Reshaping a minibinder against a Staphylococcus acetyltransferase

A phenylalanine sits on one helix of this Staphylococcus acetyltransferase, close to a run of methionines and flanked by polar loops. A 77-residue, four-helix minibinder started out with its second helix lying across that ring. Every structure here was computed, and each effect on binding reflects a prediction model's judgment of the interface, with nothing measured.

Target sequence: MTIRCAKDNELKLINKVIPKLFKEAMMVNFDLSDASLRDMSNQLLLQGAKYYVLIEENICKGFVLIDKKTDYLEQQDYGFIYELYVFEGYRRQGFAKKLIYFVNDFFKSQHIGEVRLNVNVQNKARLLYEKVGFQERNITMSMKVVE

Starting binder: SLDELVGQLSPEEKERFGRYLFMAVQMVRGNPGNLEAGADFLDDAAARSDSEPLARALRMLSEQIREAYERMRRASQ

A model of the two together, with the target as the first chain:
């Protein structure tokens, strides 16, 4: 098993699923072309974000999109996970956990002591994130204004 | 259209839009109950943006999410 920066062939694979990934995750058929959705991913890469792929038995089984960010209030750098994805057929086999551990070690090697992500409190992936060591930082709360 | 607004963004603005889209995806991740929270997140991002074209694109994205949420609510009644 290897986790490494995505090469051109894995990037082609990832780009092929990006539009489906957004539409399925949001359950919304955006007024955004497949080309625009792919372009937004490419713009993140041009600005420093990177895809890392999990390869096992010569098969790409999942990927993570990560970047280093700066918290100007706390004056520290932190790692950020934009997307964590395990391909259909390979889920519930521990690959998401392995990708998270890779991200932790990756940023540790760069002397970055924190990794962050956003997740909804009702999303079951939160249970995995808590189990591997993520803790809540911020909670967005809302109240409808009744007139 | 949202596609046209995004197409008019600068490379830097497209990167920022993409970041917010990916973050909203993480927040919602297949749960219809989270759509409104995702839309609220995008509205907040738009309000904090110093770029008018980016803010407009983010608000239009949020609007499409809210419309989808409302369609799902009506269909479940």
């Amino acid at each position: 098993m290897t986790i490494r920066c995505a090469k051109d062939n894995e990037l082609k694979l990832i780009n092929k699923v990006i539009p489906k990934l957004f539409k399925e995750a949001m359950m919304v058929n955006f007024d955004l072309s497949d080309a625009s959705l792919r372009d937004m991913s490419n713009q993140l890469l041009l600005q420093g974000a990177k895809y890392y792929v999990l390869i096992e038995e010569n098969i790409c089984k999942g990927f993570v999109l990560i970047d280093k960010k700066t918290d100007y209030l706390e004056q520290q750098d932190y790692g950020f996970i934009y997307e964590l994805y395990v391909f259909e057929g390979y889920r519930r086999q521990g690959f998401a956990k392995k990708l998270i551990y890779f991200v932790n070690d990756f940023f540790k090697s760069q002397h970055i002591g924190e990794v962050r992500l956003n997740v909804n409190v009702q999303n079951k992936a939160r249970l995995l994130y808590e189990k591997v060591g993520f803790q809540e930082r911020n909670i967005t709360m809302s109240m409808k204004v009744v007139e | 259209s949202l596609d046209e607004l995004v197409g008019q963004l600068s490379p830097e603005e497209k990167e920022r839009f993409g970041r917010y889209l990916f973050m909203a995806v993480q927040m919602v991740r297949g749960n219809p109950g989270n759509l409104e929270a995702g839309a609220d997140f995008l509205d907040d991002a738009a309000a904090r943006s110093d770029s008018e074209p980016l803010a407009r694109a983010l608000r239009m994205l949020s609007e499409q999410i809210r419309e989808a949420y409302e369609r799902m609510r009506r269909a479940s009644q």

A script chose the swaps, all of them in the binder. Each candidate was built on the best design so far, the baseline, and compared with it.

The first candidate, Q26->M + N31->E, was a better predicted binder. On helix 2, Q26 had hydrogen bonded to the backbone of target I81 and N118, whereas methionine rested against target E83, L117 and Y129. In the following loop, N31 had only grazed the surface, but glutamate hydrogen bonded to the backbone of target K124. Either swap could have helped, and both entered the baseline.

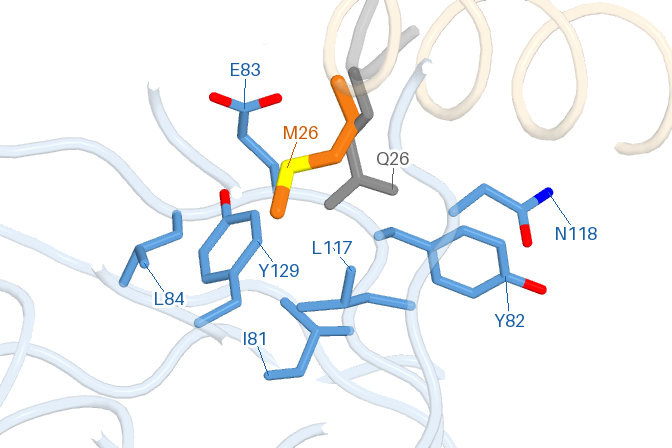
Q26->M near target E83, L117 and Y129, with the old side chain gray, the new one orange and target residues blue. The close-ups each come from a single predicted structure, whose polar contacts are dashed; a bond that most other predictions lack is treated as absent in the text.

F22->L + E31->Y + I65->V gave a far poorer predicted binder. The binder's F22, on helix 2, had touched target I18, F22, S41, L44, L65 and E83, while leucine reached only target F22 and Y82. Tyrosine kept the bond to target K124, and the shorter valine on helix 4 lost target F30. Thinner hydrophobic packing was a plausible cause.

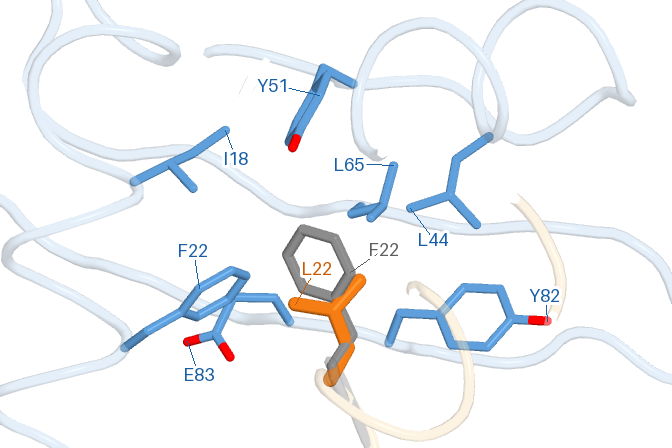
F22->L among target I18, F22, L44, L65 and Y82.

With G18->A + L21->M + A68->Q, the design became a better predicted binder. Alanine's methyl group met target M40 and L44, which glycine had hardly reached, and flexible M21 extended from target F22 to F30 and M40. On helix 4, Q68 added a hydrogen bond to the backbone of target M27. The closer fit apparently outweighed a lost salt bridge between binder K14 and target D39, and all three swaps were kept.

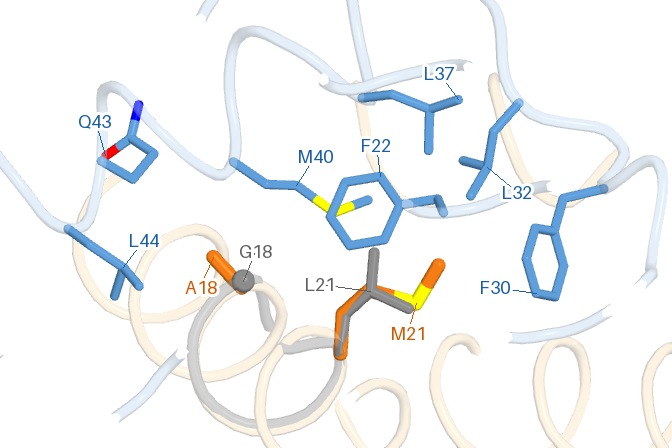
L21->M and G18->A beside target F22, F30, M40 and L44.

R29->W + P32->F made a much poorer predicted binder, with no reliable pose. The loop residue R29 had formed a salt bridge with target E83 and a hydrogen bond to the backbone of target L84, while P32, on helix 3, leaned on target M27. Tryptophan could not supply that charge, though the two swaps could not be judged separately.

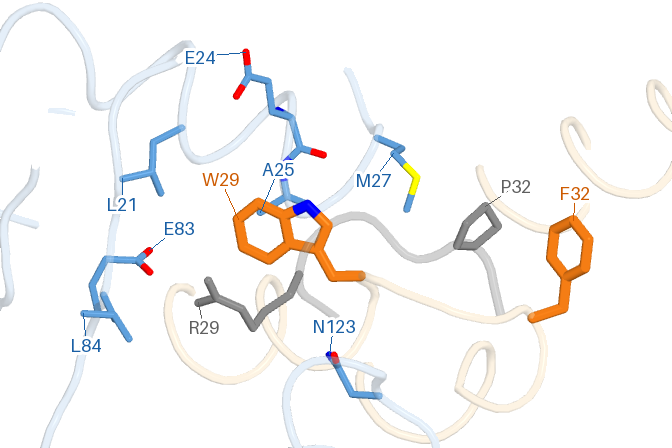
R29->W and P32->F, laid onto the earlier pose, near target M27, E83 and L84.

Next came F22->V + V25->F, a far poorer predicted binder. Valine at 22 retained just target F22 and Y82 from the ring's broad footprint. The new phenylalanine, a turn further along helix 2, added target F30 to the old valine's contacts, but a ring there did not appear to make up for the missing one.

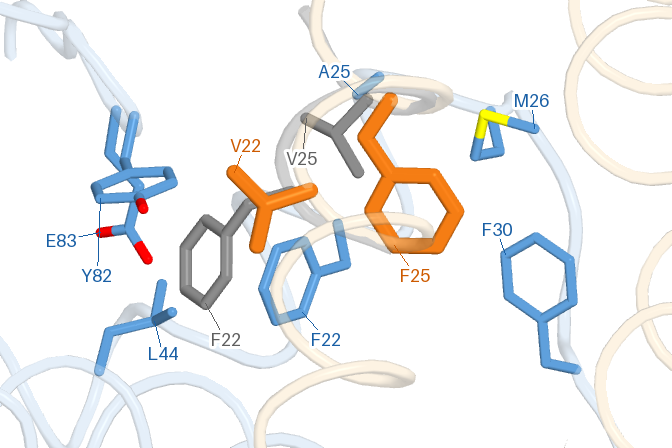
F22->V and V25->F near target F22, M26, F30 and Y82.

The candidate carrying A24->R + Q64->H was a much poorer predicted binder and could not be placed with confidence. A24, on helix 2, had only brushed target M26, and Q64, on helix 4, had hydrogen bonded to the backbone of target D31. Crowding by arginine or loss of that bond might have been responsible.

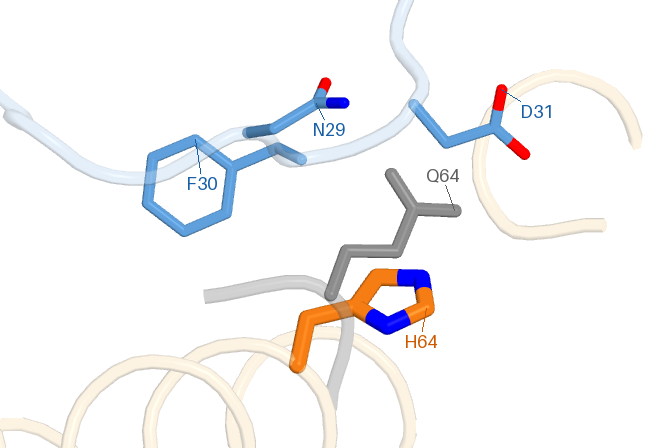
Q64->H beside target N29, F30 and D31.

For F22->L + Q68->Y, the result was a far poorer predicted binder. Leucine held target F22, L44, Y82 and E83 but let go of M40, S41 and L65. Since tyrosine preserved the glutamine's contacts with target M27 and V28, the smaller side chain at 22 was the likelier culprit.

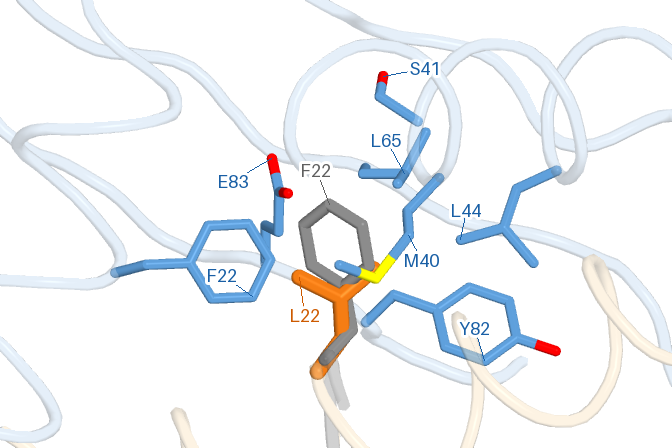
F22->L among target F22, M40, S41, L44, L65 and Y82.

G7->R + V25->A produced a better predicted binder. On helix 1, arginine just skimmed target S36, where glycine had made no lasting contact. Alanine still touched target F22 and M26 but no longer target A25. The contacts did not explain the gain, although both new residues generally suit helices better than the old ones. This became the baseline.

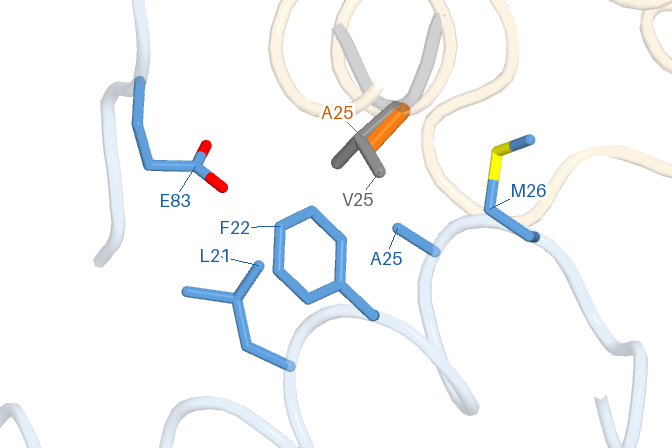
V25->A beside target F22, A25 and M26.

A far poorer predicted binder came from F17->W + F22->S + G30->R. Tryptophan on helix 2 added target L32 to M40, but small, polar serine touched only target Y82, probably leaving the hydrophobic patch unfilled. Arginine in the loop kept glycine's backbone bond to target A25 while bringing its charge near the like-charged target R91.

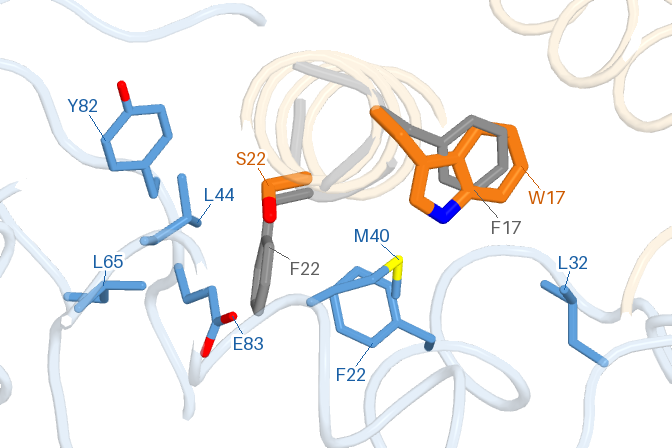
F22->S and F17->W near target F22, L32, M40 and Y82.

M27->N + L61->M was a poorer predicted binder. Late in helix 2, asparagine traded methionine's contact with target N118 for a hydrogen bond to the backbone of target N120. On helix 4, M61 touched target F30 as leucine had. The binder's V28 and E31 lost their bonds to target N123 and K124, suggesting a looser hold on that edge.

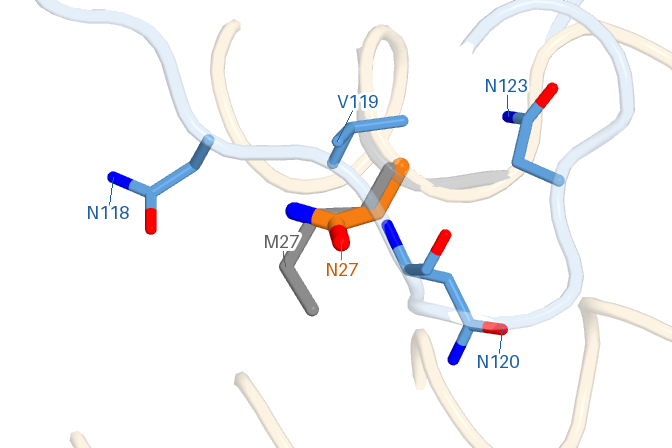
M27->N beside target N118, V119, N120 and N123.

Combining E15->R + R29->Y + A37->Y yielded a poorer predicted binder. R15, on helix 2, kept target Q43 and Q47 but lost L44, and Y37, on helix 3, met only target N120, as alanine had. Y29 lay against target N123 and A125, seemingly a weak exchange for arginine's bonds to target E83 and L84.

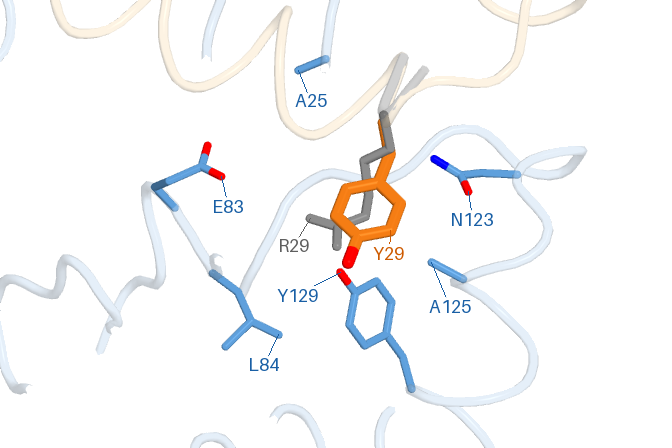
R29->Y near target E83, L84, N123 and A125.

L2->A + A18->M + M21->Q left the design a much poorer predicted binder, in a different pose. L2, on helix 1, had lain against target D31 and L32, while A18 and M21 had covered target M40 and its hydrophobic neighbors. None of the replacements made steady contact. Added bulk at 18, polarity at 21 or the trimmed leucine could each have upset the fit.

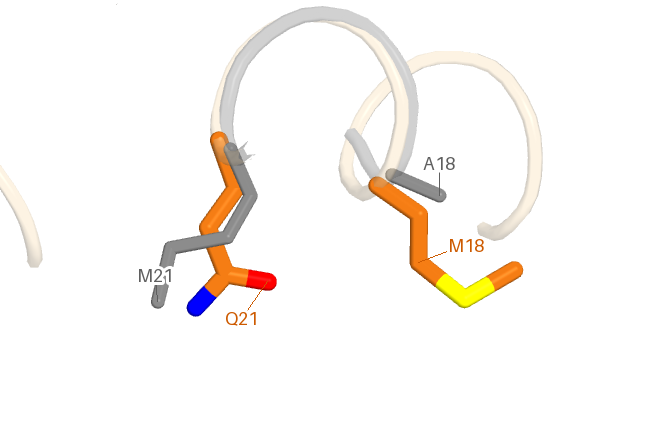
M21->Q and A18->M, with the old binder laid onto the new pose and no target residue close enough to draw.

D3->E + Q64->E was a far poorer predicted binder, and its pose shifted too. D3, on helix 1, had hydrogen bonded to target S33 and S36, and both old residues had bonded to the backbone of target D31. Neither glutamate held a contact. The longer side chain at 3 may have overshot the serines, and two glutamates near an aspartate may have been unwelcome.

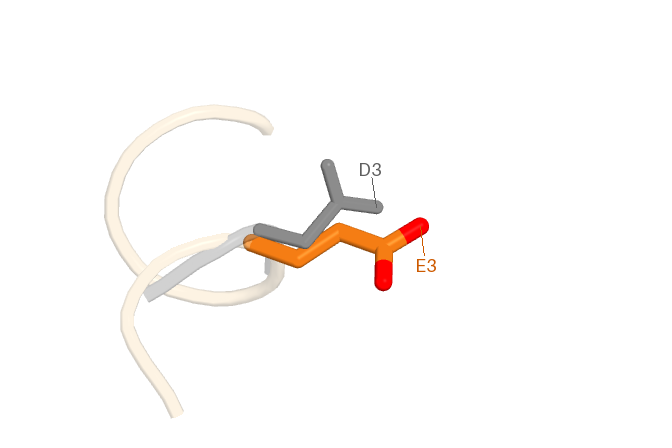
D3->E, with the old binder laid onto the new pose and no target residue within drawing range.

The swaps D3->H + F17->M + M23->K made a poorer predicted binder. Histidine kept the backbone bond to target D31 but lost those to target S33 and S36. On helix 2, M17 still touched target M40, while K23 kept target F80 and dropped Y82. The missing hydrogen bonds and a charge beside aromatic rings were both possible costs.

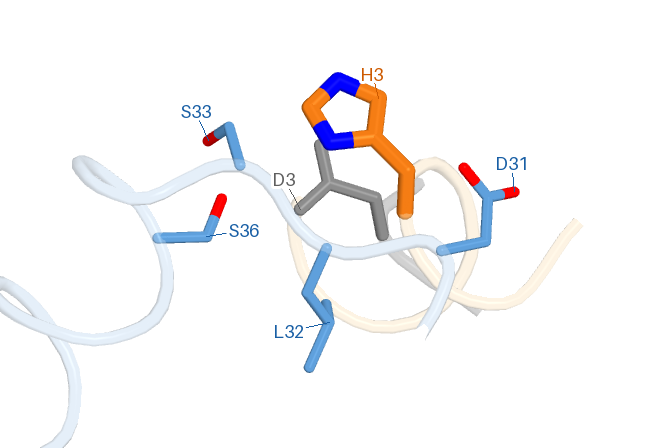
D3->H beside target D31, L32, S33 and S36.

With E15->D + R29->M, the candidate was a poorer predicted binder. The shorter aspartate reached target Q47 but no longer Q43 or L44. Methionine, like tyrosine before it, settled on target N123 and A125 without replacing the salt bridge to target E83, which again suggested that the charge mattered.

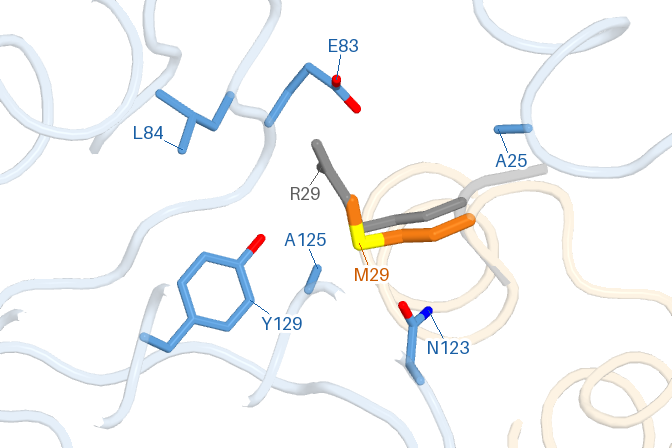
R29->M near target E83, L84, N123 and A125.

R19->M + N34->D was neither a better nor a poorer predicted binder to any clear degree, so the baseline stayed. On helix 2, methionine removed a positive charge near target K69 but lost contact with target L44. On helix 3, aspartate hydrogen bonded to target N123 as well as N120, while binder E31 lost its hold on target K124. Gains and losses may have cancelled.

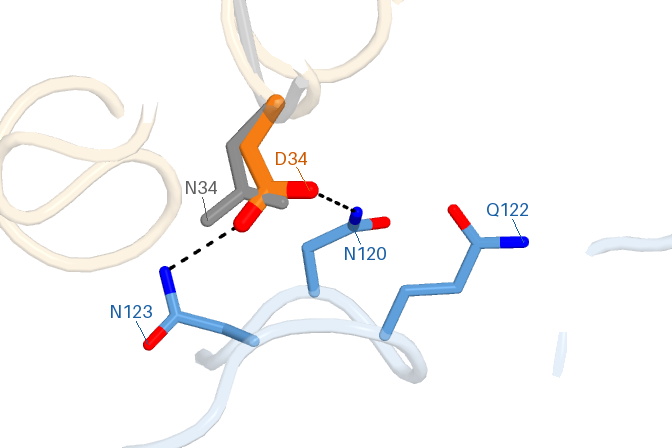
N34->D beside target N120, Q122 and N123.

From A24->M + R29->W came a far poorer predicted binder with no dependable pose. Methionine added bulk where alanine had grazed target M26, and tryptophan displaced the partner of target E83. Each position had been enlarged in an earlier candidate that also lacked a pose, so neither could be singled out.

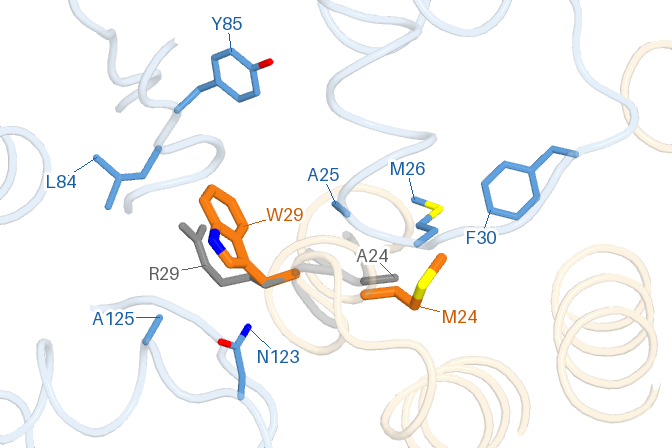
R29->W and A24->M near target A25, M26, L84 and N123.

D3->S + F41->Y gave a much poorer predicted binder. Serine kept the backbone bond to target D31 but lost aspartate's bonds to target S33 and S36. Y41, on helix 3, was as peripheral to target N118 as phenylalanine had been. That pointed toward position 3, although binder R29 also lost its salt bridge.

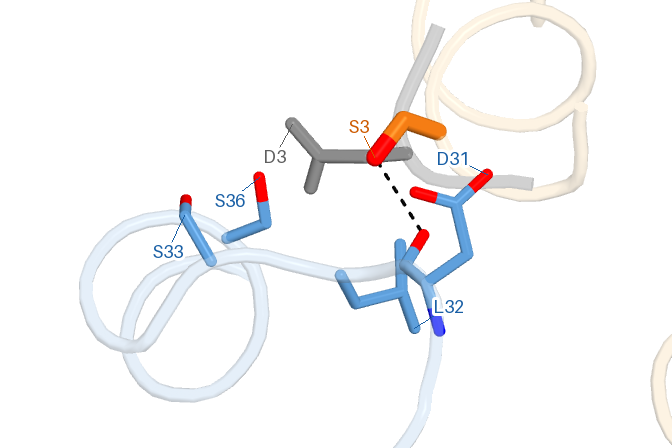
D3->S beside target D31, L32, S33 and S36.

The best design was the baseline carrying G7->R + G18->A + L21->M + V25->A + Q26->M + N31->E + A68->Q. It was a far better predicted binder than the start, with a confidently modelled interface, though its M26 no longer showed steady target contacts.

Final binder: SLDELVRQLSPEEKERFARYMFMAAMMVRGEPGNLEAGADFLDDAAARSDSEPLARALRMLSEQIREQYERMRRASQ

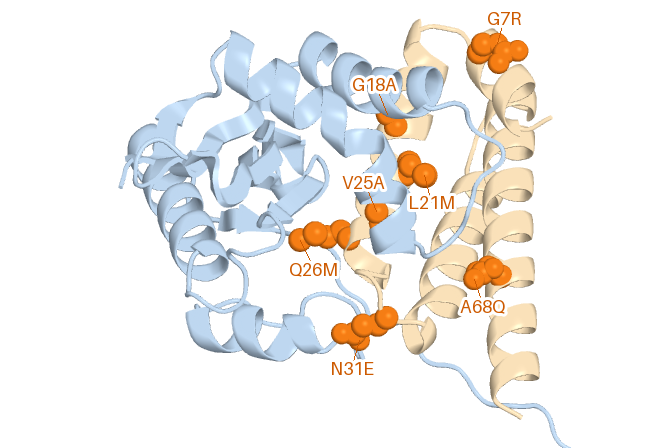
The final complex, with the target pale blue, the binder pale orange and side chains that differ from the start as orange spheres.

Since swaps always came in groups, the lessons are inferences. The predictions favored a large aromatic ring at binder position 22, spanning target F22, M40, L44, L65 and Y82. Around it they favored small residues at binder positions 18, 24 and 25 and methionines at 21, 23 and 27. At the polar edges, they favored binder D3 for target S33 and S36, binder R29 for target E83, and binder E31, Q64 and Q68 for the backbone of target K124, D31 and M27, respectively. They argued against shrinking position 22, crowding its small neighbors, removing the charge at 29 or replacing the aspartate at 3.